# Antibody recognition of a Caenorhabditis F-box associated domain-containing protein

Target sequence: MQSLAGLGPITGRFVFPSFCPGIDIKNIEEYLATFPVLKHISMDLDKPEIFCPESKFWQAESIDLTLCINTVPVFLRNFQGRQAFLRCYDRNTLDLIEFMNRWKSGEQCQKLEYLQIGIEFNNLPNDLLNENGVKHIDAIKTPPTHTLPKLSKTEYVPNTTPINSHSYIVRETDNRVASVSIQDKSFCFGVWDKTEEEFLRMVK

Starting Fv, with heavy (HC) and light (LC) chains each numbered sequentially: VH: EVQLQESGTELVKPGASVKISCKASGYIFKLYPMHWVKQRPEQGLEWIGYIYPGIDEAKYNEKFKVKATLTADQSSSTAYMQLNSLTSEDSAVYFCKRGQFRIKPEDYWGQGTTLTVSS VL: DIELTQSPSSLSASLGGKVTITCKASQDISKNLGWYQHKPGKGPRLLIHYASDLLPGIPSRFRGSGSGRDYSFSISNLEGGDIATYYCLQDKDLLTFGGGTKLEIK

Computed backbone of the complex, before any changes:
Amino acid sequence: MQSLAGLGPITGRFVFPSFCPGIDIKNIEEYLATFPVLKHISMDLDKPEIFCPESKFWQAESIDLTLCINTVPVFLRNFQGRQAFLRCYDRNTLDLIEFMNRWKSGEQCQKLEYLQIGIEFNNLPNDLLNENGVKHIDAIKTPPTHTLPKLSKTEYVPNTTPINSHSYIVRETDNRVASVSIQDKSFCFGVWDKTEEEFLRMVK
Amino acid sequence: EVQLQESGTELVKPGASVKISCKASGYIFKLYPMHWVKQRPEQGLEWIGYIYPGIDEAKYNEKFKVKATLTADQSSSTAYMQLNSLTSEDSAVYFCKRGQFRIKPEDYWGQGTTLTVSS
Amino acid sequence: DIELTQSPSSLSASLGGKVTITCKASQDISKNLGWYQHKPGKGPRLLIHYASDLLPGIPSRFRGSGSGRDYSFSISNLEGGDIATYYCLQDKDLLTFGGGTKLEIK
């Protein structure tokens, strides 16, 4: 195995250099397979599909990526962890309707606790939160705040960006709630360990 | 390690054009926009515009829309700014700066290119 | 077309003291505001992002706050190394720098 020194082998936390398809993927996959728990991976990744669906990459508890906007759906279909932080600069429209529908049906991102997608342009449909089965808390009431400690353990921003959204969706398989917002050039998605009834009791 | 290396100091005559380069390394060039900033000692910092190398698309501050042309070459990982019809008001230090995200605020600047326009 | 009004244009303060700089936007920028330090002969350095979030390695004596249109930045326990010009920058829609504040320490 080629050395990946300085990438955090002791803690299960990795910052990888950028990778081109086919150059070092076998070495990275073999290296990741040597760890019982992958806690955090941070990288720039042009094409997430270079990792096969069975790769341990997708099992990391936290993933932080800069990627092309059109590859975000591939990431979401394969991600099995708890927290994801994605960043895209390009102008292509990001369609999150499939993601939200599959999350609601229990088919995708079952362990997800927090997702943030930073987008430089307003690449999201303006009506995303109004047209796809999204539920709303009465505008005069105060929603509960969703925030979690980051699994990445970075010192400068230790918690996820708070979500104070009146918009939410409910997962059909277990009645769990996710707060959903489009704010400050980000799509934010925060999953509560609460049923809809429990969630609504926290509304003031 | 992310590095932005700008072209060297330029001395040019009024009315000419100049092309300043910013060579990027240590990251995937097409994934991030490149911004350009003008600095004059008594007037402070001004944003000129940005280029998205991945889609070869630029946006400009209206003040600089005629003055500046931003381009990028993915094969060399180099961003360029051409300044046209130079006057003494264009004498400044020009910085390139990689774009950043709110959720990952990494701040990378070139060393600056000093442009002097004199008769 | 978002404008930033930064005040004051210059400051003079003592070592160990505290200074405060303000930045007012022409419209709501929803905390999309950063604070930069610029020293002669060097490139600008980002200190604070998203109105209040410190970048890695920036001491906690630098502090930002605000929301909507009104933002402030302070430096406590001033050191000689803090002599610089400070700028706010909005990134809600394109980019706009404030006019800058020159800080001198007596």
């Amino acid at each position: 195995m080629q050395s990946l020194a300085g990438l955090g082998p002791i803690t299960g936390r990795f910052v990888f250099p950028s990778f081109c398809p086919g150059i070092d993927i076998k070495n990275i996959e073999e290296y990741l397979a040597t760890f019982p728990v992958l806690k955090h991976i941070s990288m720039d990744l042009d094409k997430p599909e270079i990792f096969c669906p069975e790769s341990k990459f997708w099992q990391a508890e936290s993933i932080d990526l800069t990627l092309c906007i059109n590859t975000v759906p591939v990431f979401l279909r394969n991600f099995q962890g708890r927290q994801a932080f994605l960043r895209c600069y390009d102008r292509n429209t990001l369609d999150l309707i499939e993601f939200m529908n599959r999350w609601k049906s229990g088919e995708q991102c079952q362990k997800l606790e927090y997702l943030q997608i930073g987008i430089e342009f307003n690449n999201l449909p303006n009506d995303l939160l109004n047209e796809n089965g999204v539920k709303h808390i009465d505008a005069i009431k105060t929603p509960p705040t969703h925030t979690l400690p980051k699994l990445s353990k970075t010192e400068y921003v230790p918690n996820t960006t708070p979500i104070n959204s009146h918009s939410y969706i409910v997962r059909e398989t277990d009645n769990r709630v996710a707060s959903v917002s489009i704010q400050d050039k980000s799509f934010c998605f925060g999953v509560w360990d609460k049923t809809e009834e429990e969630f609504l009791r926290m509304v003031k | 390690e992310v590095q932005l290396q700008e072209s060297g100091t330029e001395l040019v005559k009024p009315g000419a054009s100049v092309k300043i380069s910013c060579k990027a390394s240590g990251y995937i060039f097409k994934l991030y926009p490149m911004h350009w900033v003008k600095q004059r000692p008594e007037q402070g910092l001004e944003w000129i515009g940005y280029i998205y190398p991945g889609i070869d698309e630029a946006k400009y501050n209206e003040k600089f829309k005629v003055k500046a042309t931003l381009t990028a070459d993915q094969s060399s990982s180099t961003a360029y700014m051409q300044l046209n019809s130079l006057t003494s008001e264009d004498s400044a230090v020009y910085f390139c700066k990689r774009g950043q995200f709110r959720i990952k605020p990494e701040d990378y600047w070139g060393q600056g290119t000093t442009l002097t326009v004199s008769s | 077309d978002i404008e930033l009004t930064q005040s004051p244009s210059s400051l003079s303060a003592s070592l160990g003291g505290k200074v405060t700089i303000t930045c007012k936007a022409s419209q709501d920028i929803s905390k999309n505001l950063g604070w930069y330090q610029h020293k002669p002969g060097k490139g600008p350095r980002l200190l604070i992002h998203y109105a209040s979030d410190l970048l890695p390695g920036i001491p906690s004596r630098f502090r930002g706050s605000g929301s909507g249109r009104d933002y402030s930045f302070s430096i406590s326990n001033l050191e000689g190394g803090d002599i610089a010009t400070y700028y706010c920058l909005q990134d809600k829609d394109l980019l706009t720098f404030g006019g800058g504040t020159k800080l001198e320490i007596k």

All structures and binding effects here were computed, and none has been tested experimentally.

## The heavy-chain loops and the target's charged residues

The first step combined HC E57->K and HC K104->W. E57, in CDR-H2, had formed a salt bridge with target R91, while K104, in CDR-H3, hydrogen-bonded to target S42 and lay against R87. The variant underperformed the starting design in silico. K57 only grazed R91, and W104 made little contact with target S42 and D64. Replacing an attractive charge with a repulsive one probably hurt, though the lost hydrogen bond may also have mattered.

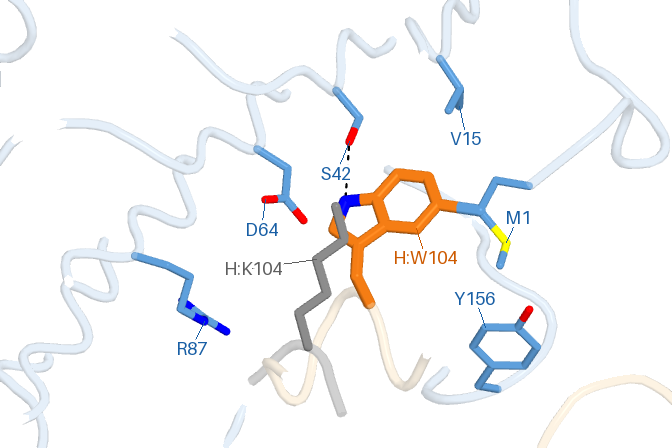
HC K104->W near target S42, D64 and R87, with the old side chain gray, the new one orange and target residues blue. The close-ups each come from a single predicted structure, whose polar contacts are dashed; the text goes by what most predictions agree on, which may be fewer bonds.

Next came HC I55->L, at a residue resting on target R91, and LC D93->S, at one with no stable target contact. The pair was predicted to bind better and became the working design. L55 still rested on R91 and S93 stayed clear of the target, so these contacts did not explain the gain.

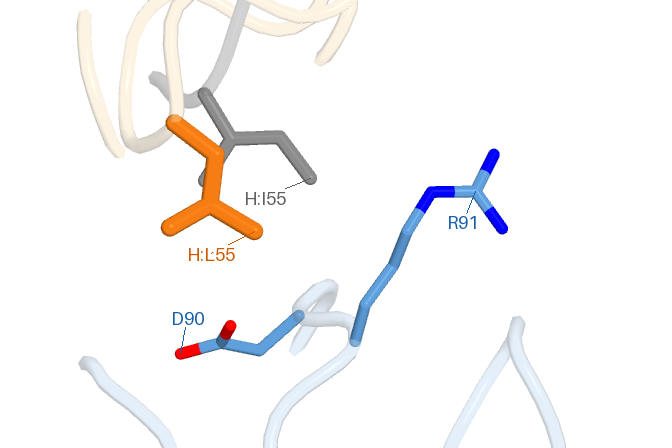
HC I55->L beside target D90 and R91.

HC K30->R and HC K104->Y then altered two lysines. K30, in CDR-H1, paired with target D46; K104 now paired with target D64 alongside its S42 and R87 contacts. This variant came out far behind in the prediction and was dropped. No reliable binding arrangement emerged. Since arginine retains a positive charge and tyrosine does not, the change at 104 was the likelier cause.

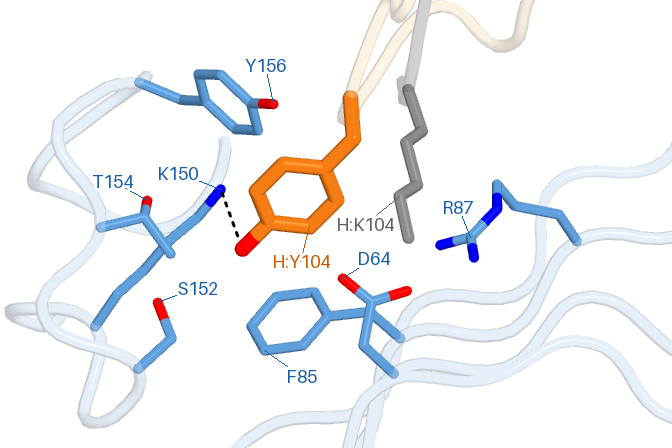
HC K104->Y with target residues including D64, F85 and R87.

The fourth step tried HC K30->R again, with HC P53->V and HC R102->S. K30 bridged to target D46, P53 had no lasting contact, and R102 bridged to target D184. The combination outperformed the working design in silico and replaced it. R30 kept the D46 bridge, V53 stayed off the target, and S102 hydrogen-bonded to target E120 through both backbone and side chain. LC K92 took over the pairing with D184, although some hydrogen bonds elsewhere disappeared. A small hydroxyl-bearing residue plausibly let CDR-H3 settle against E120, but no change was tested alone.

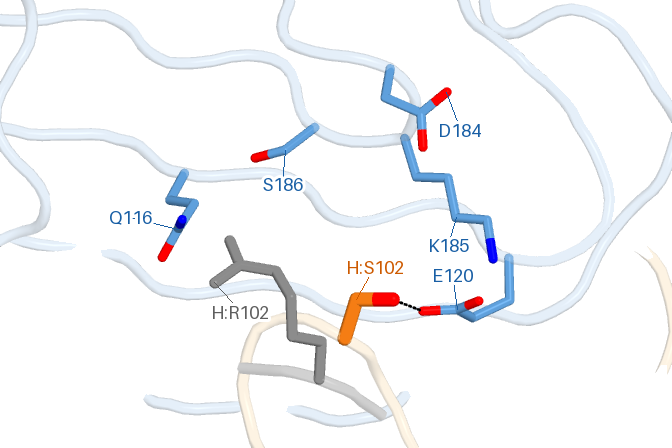
HC R102->S near target E120, D184 and K185.

## Packing surfaces and the light-chain edge

HC L31->Y, HC Y50->F and HC L55->Y followed. L31 nestled against target D44, T66, L67 and C68; Y50 hydrogen-bonded to target R91 and touched F121; L55 now lay on target D90 and F121. Predicted binding was much worse. Y31 found backbone hydrogen bonds at target L45 and D46 but left D44, Y55 bonded to D90 and the R91 backbone, and F50 lost steady contact. The new hydrogen bonds apparently could not make up for disturbed packing and the missing hydroxyl at 50.

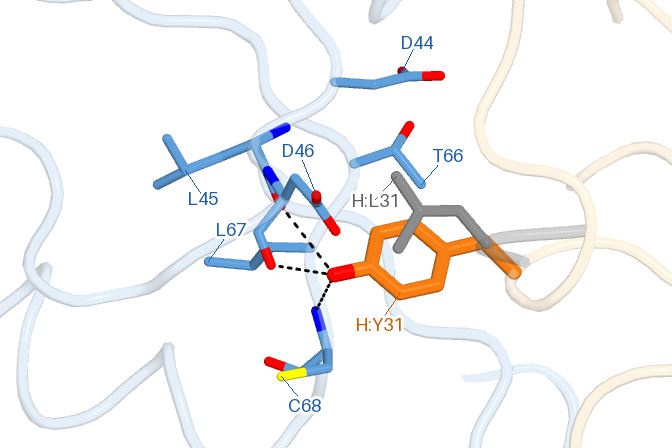
HC L31->Y among target D44, D46, T66, L67 and C68.

On the light chain, LC K31->N changed a residue without steady contact, and LC K92->N changed the salt-bridge partner of target D184. The prediction was essentially level, and the working design stayed. N31 remained clear of the target, N92 merely brushed target K185, and HC K104 regained its hydrogen bond to target S42. The D184 bridge therefore seemed dispensable, or readily compensated.

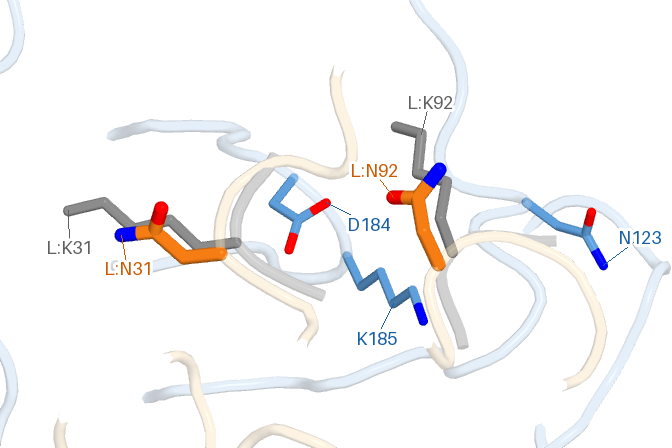
LC K92->N and LC K31->N with target N123, D184 and K185.

## CDR-H3 and its neighbors on the target's strands

The seventh step made HC F101->V and HC S102->K. F101 spread across target T66, R87, C88, Y89 and E120, and S102 bonded to E120. The variant underperformed badly in silico, and the model could not place it with confidence. Valine offers far less surface than an aromatic ring, and lysine may have been too long for serine's place; either could have unseated the loop.

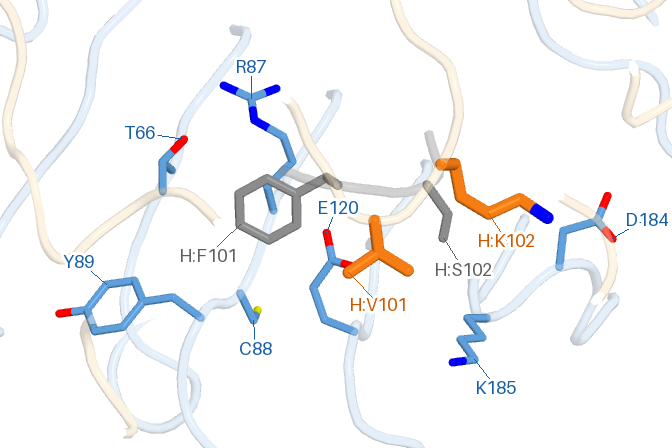
HC F101->V and HC S102->K near target T66, R87, Y89 and E120.

HC Y52->W was then paired with HC K104->Q. Y52 hydrogen-bonded to the backbone of target Y89 and packed against Y89 and F121, while K104 bridged to target D64 beside R87. The pair came out behind in the prediction. W52 preserved the packing without the hydrogen bond, and Q104 exchanged the salt bridge for a hydrogen bond to R87. Both losses may have contributed.

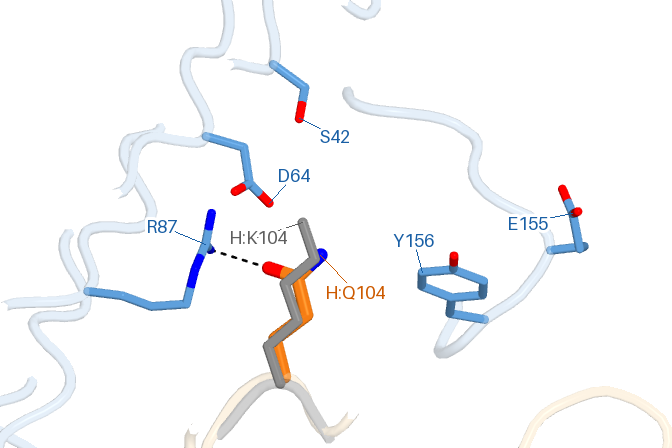
HC K104->Q near target S42, D64 and R87.

## The rim of the interface

HC I28->L, HC Y50->L and LC P56->S reached three separate patches. I28 touched target D44 and D46, Y50 engaged target R91 and F121, and P56 rested on target Y156. Together the changes were predicted to bind worse. L28 retained only D44, L50 had no persistent contact, and S56 scarcely reached Y156. Each patch thinned, so the cost may have been shared.

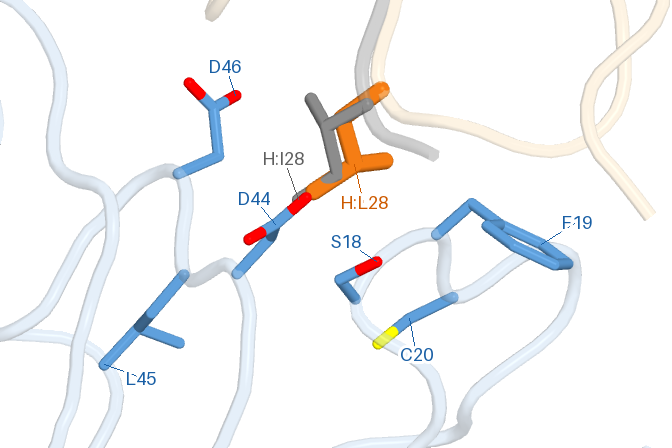
HC I28->L near target S18, D44 and D46.

The tenth step introduced HC G26->Y, where glycine skimmed target S18, and HC K59->R, where lysine sat close to the like-charged target R91. Predicted binding hardly moved, and neither change was kept. Y26 only skimmed S18 and F19, while R59 left the charge opposition in place. The added bulk apparently found little to grip.

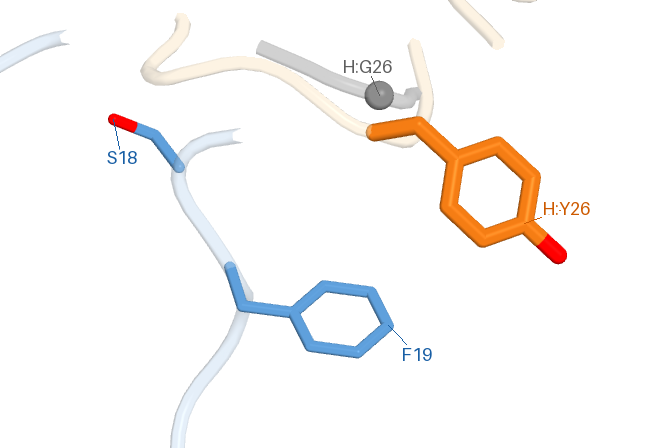
HC G26->Y beside target S18 and F19.

## CDR-H1, CDR-H3 and the surrounding contacts

HC R30->G, HC L31->T and HC K104->F replaced the salt-bridge partner of target D46, the leucine spanning target D44 and T66 to C68, and the partner of target D64. The variant fell far behind in the prediction. G30 made no steady contact, T31 touched only C68, and F104 only target R87. HC Y32 also lost its hydrogen bond to D44. Stripping salt bridges and packing together probably loosened both loops.

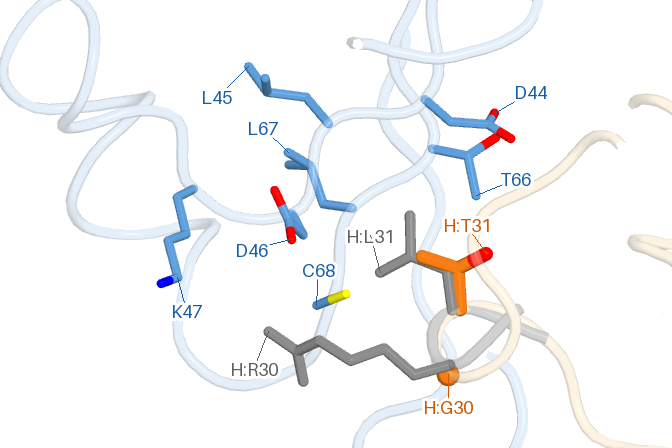
HC L31->T and HC R30->G near target D44, D46, T66 and C68.

HC K104->D reversed the charge of the residue bridging to target D64 beside R87. It came with LC D91->L, at a position whose backbone hydrogen-bonded to target K185. The variant roughly tied in silico, leaving the working design in place. D104 formed a salt bridge with R87, and L91 kept the backbone bond, which needs no particular side chain. With oppositely charged target residues nearby, position 104 seemed able to use either charge.

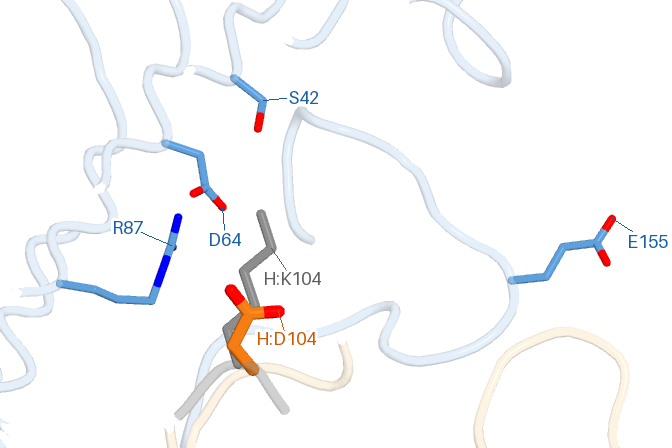
HC K104->D near target D64 and R87.

The next step combined HC L31->N, HC F101->Y and LC P56->I. L31 covered target D44 and T66 to C68, F101 covered the patch around target C88 and Y89, and P56 touched target Y156. This set was predicted to bind worse. Y101 and I56 kept their predecessors' partners, whereas N31 held only C68. The loss of leucine's hydrophobic packing was thus the most plausible cause.

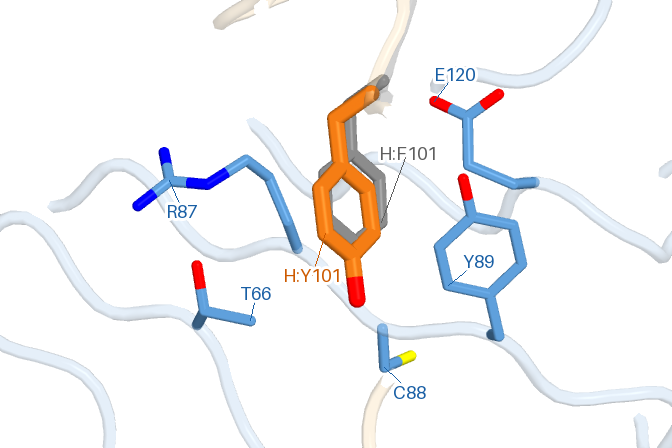
HC F101->Y against target T66, R87, C88, Y89 and E120.

LC P56->I, at the target Y156 contact, was also tried with HC Y50->H and HC S102->A. Y50 had hydrogen-bonded to target R91 and touched F121, and S102 had bonded to target E120. The variant underperformed by a wide margin in silico. H50 and A102 both lost steady contact, although I56 added packing on target E155 and a backbone hydrogen bond to Y156, and HC Y52 reached E120. Those gains seemingly could not replace the two hydroxyl-bearing residues.

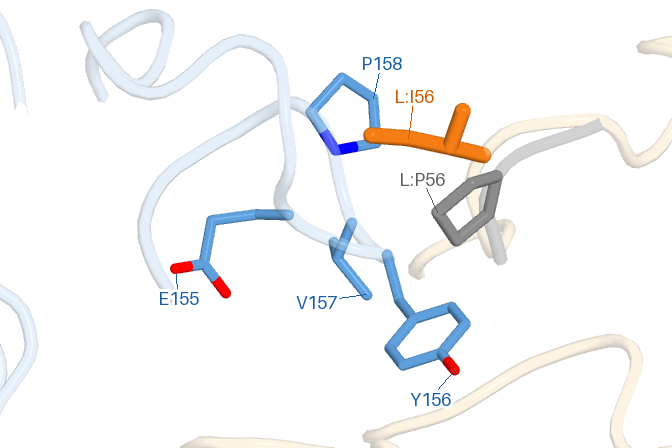
LC P56->I near target E155 and Y156, with the old binder laid onto the new pose.

HC I28->E changed the residue packed against target D44 and D46, while HC S102->R restored the original arginine in place of the serine bonded to target E120. The pair came out far behind in the prediction, with no dependable pose. Earlier designs had docked with R102, so repulsion between E28 and the two aspartates was a likely cause, perhaps compounded by losing serine's bonds.

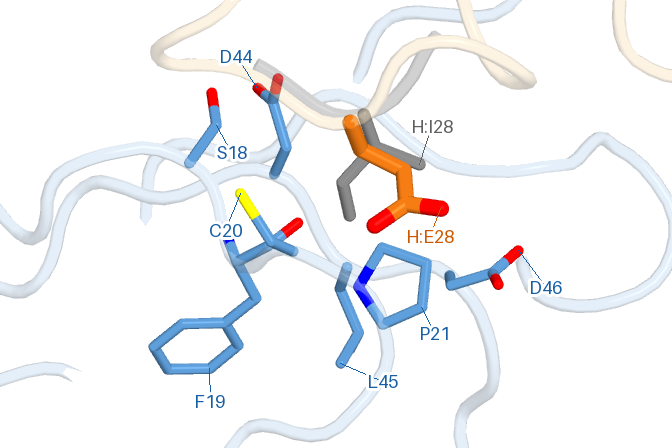
HC I28->E near target D44 and D46, with the variant laid onto the earlier design's pose.

## What the target asks of a binder

The best design was the one from the fourth step, carrying HC K30->R, P53->V, I55->L and R102->S, plus LC D93->S. It was predicted to bind far better than the start, with a confidently modeled interface.

Final sequence: VH: EVQLQESGTELVKPGASVKISCKASGYIFRLYPMHWVKQRPEQGLEWIGYIYVGLDEAKYNEKFKVKATLTADQSSSTAYMQLNSLTSEDSAVYFCKRGQFSIKPEDYWGQGTTLTVSS VL: DIELTQSPSSLSASLGGKVTITCKASQDISKNLGWYQHKPGKGPRLLIHYASDLLPGIPSRFRGSGSGRDYSFSISNLEGGDIATYYCLQDKSLLTFGGGTKLEIK

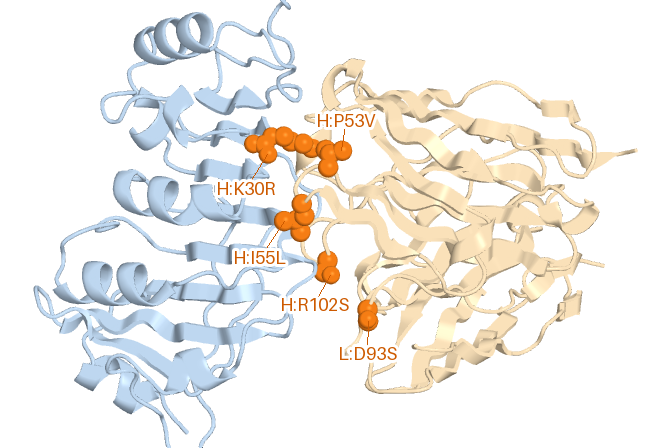
The final complex, with the target pale blue, the binder pale orange and side chains differing from the start as orange spheres.

The predictions favored an interface carried mainly by the heavy chain, though grouped changes left individual contributions uncertain. In CDR-H1, they favored aliphatic HC I28 and L31 against the target's D44 region, with a positive residue at HC 30 facing target D46. In CDR-H2, tyrosines at HC 50 and 52 combined packing on target F121 with hydrogen bonds to R91 and the Y89 backbone, while HC E57 complemented R91. CDR-H3 did best with an aromatic ring at HC 101, serine at HC 102 facing target E120, and a charge at HC 104 paired with target D64 or R87. HC 26 and LC 31, 91 and 92 appeared more tolerant.

The predictions argued against an acidic residue near target D44 and D46, a positive one at HC 57, replacements for HC L31 or Y50, and aromatic or other neutral residues at HC 104.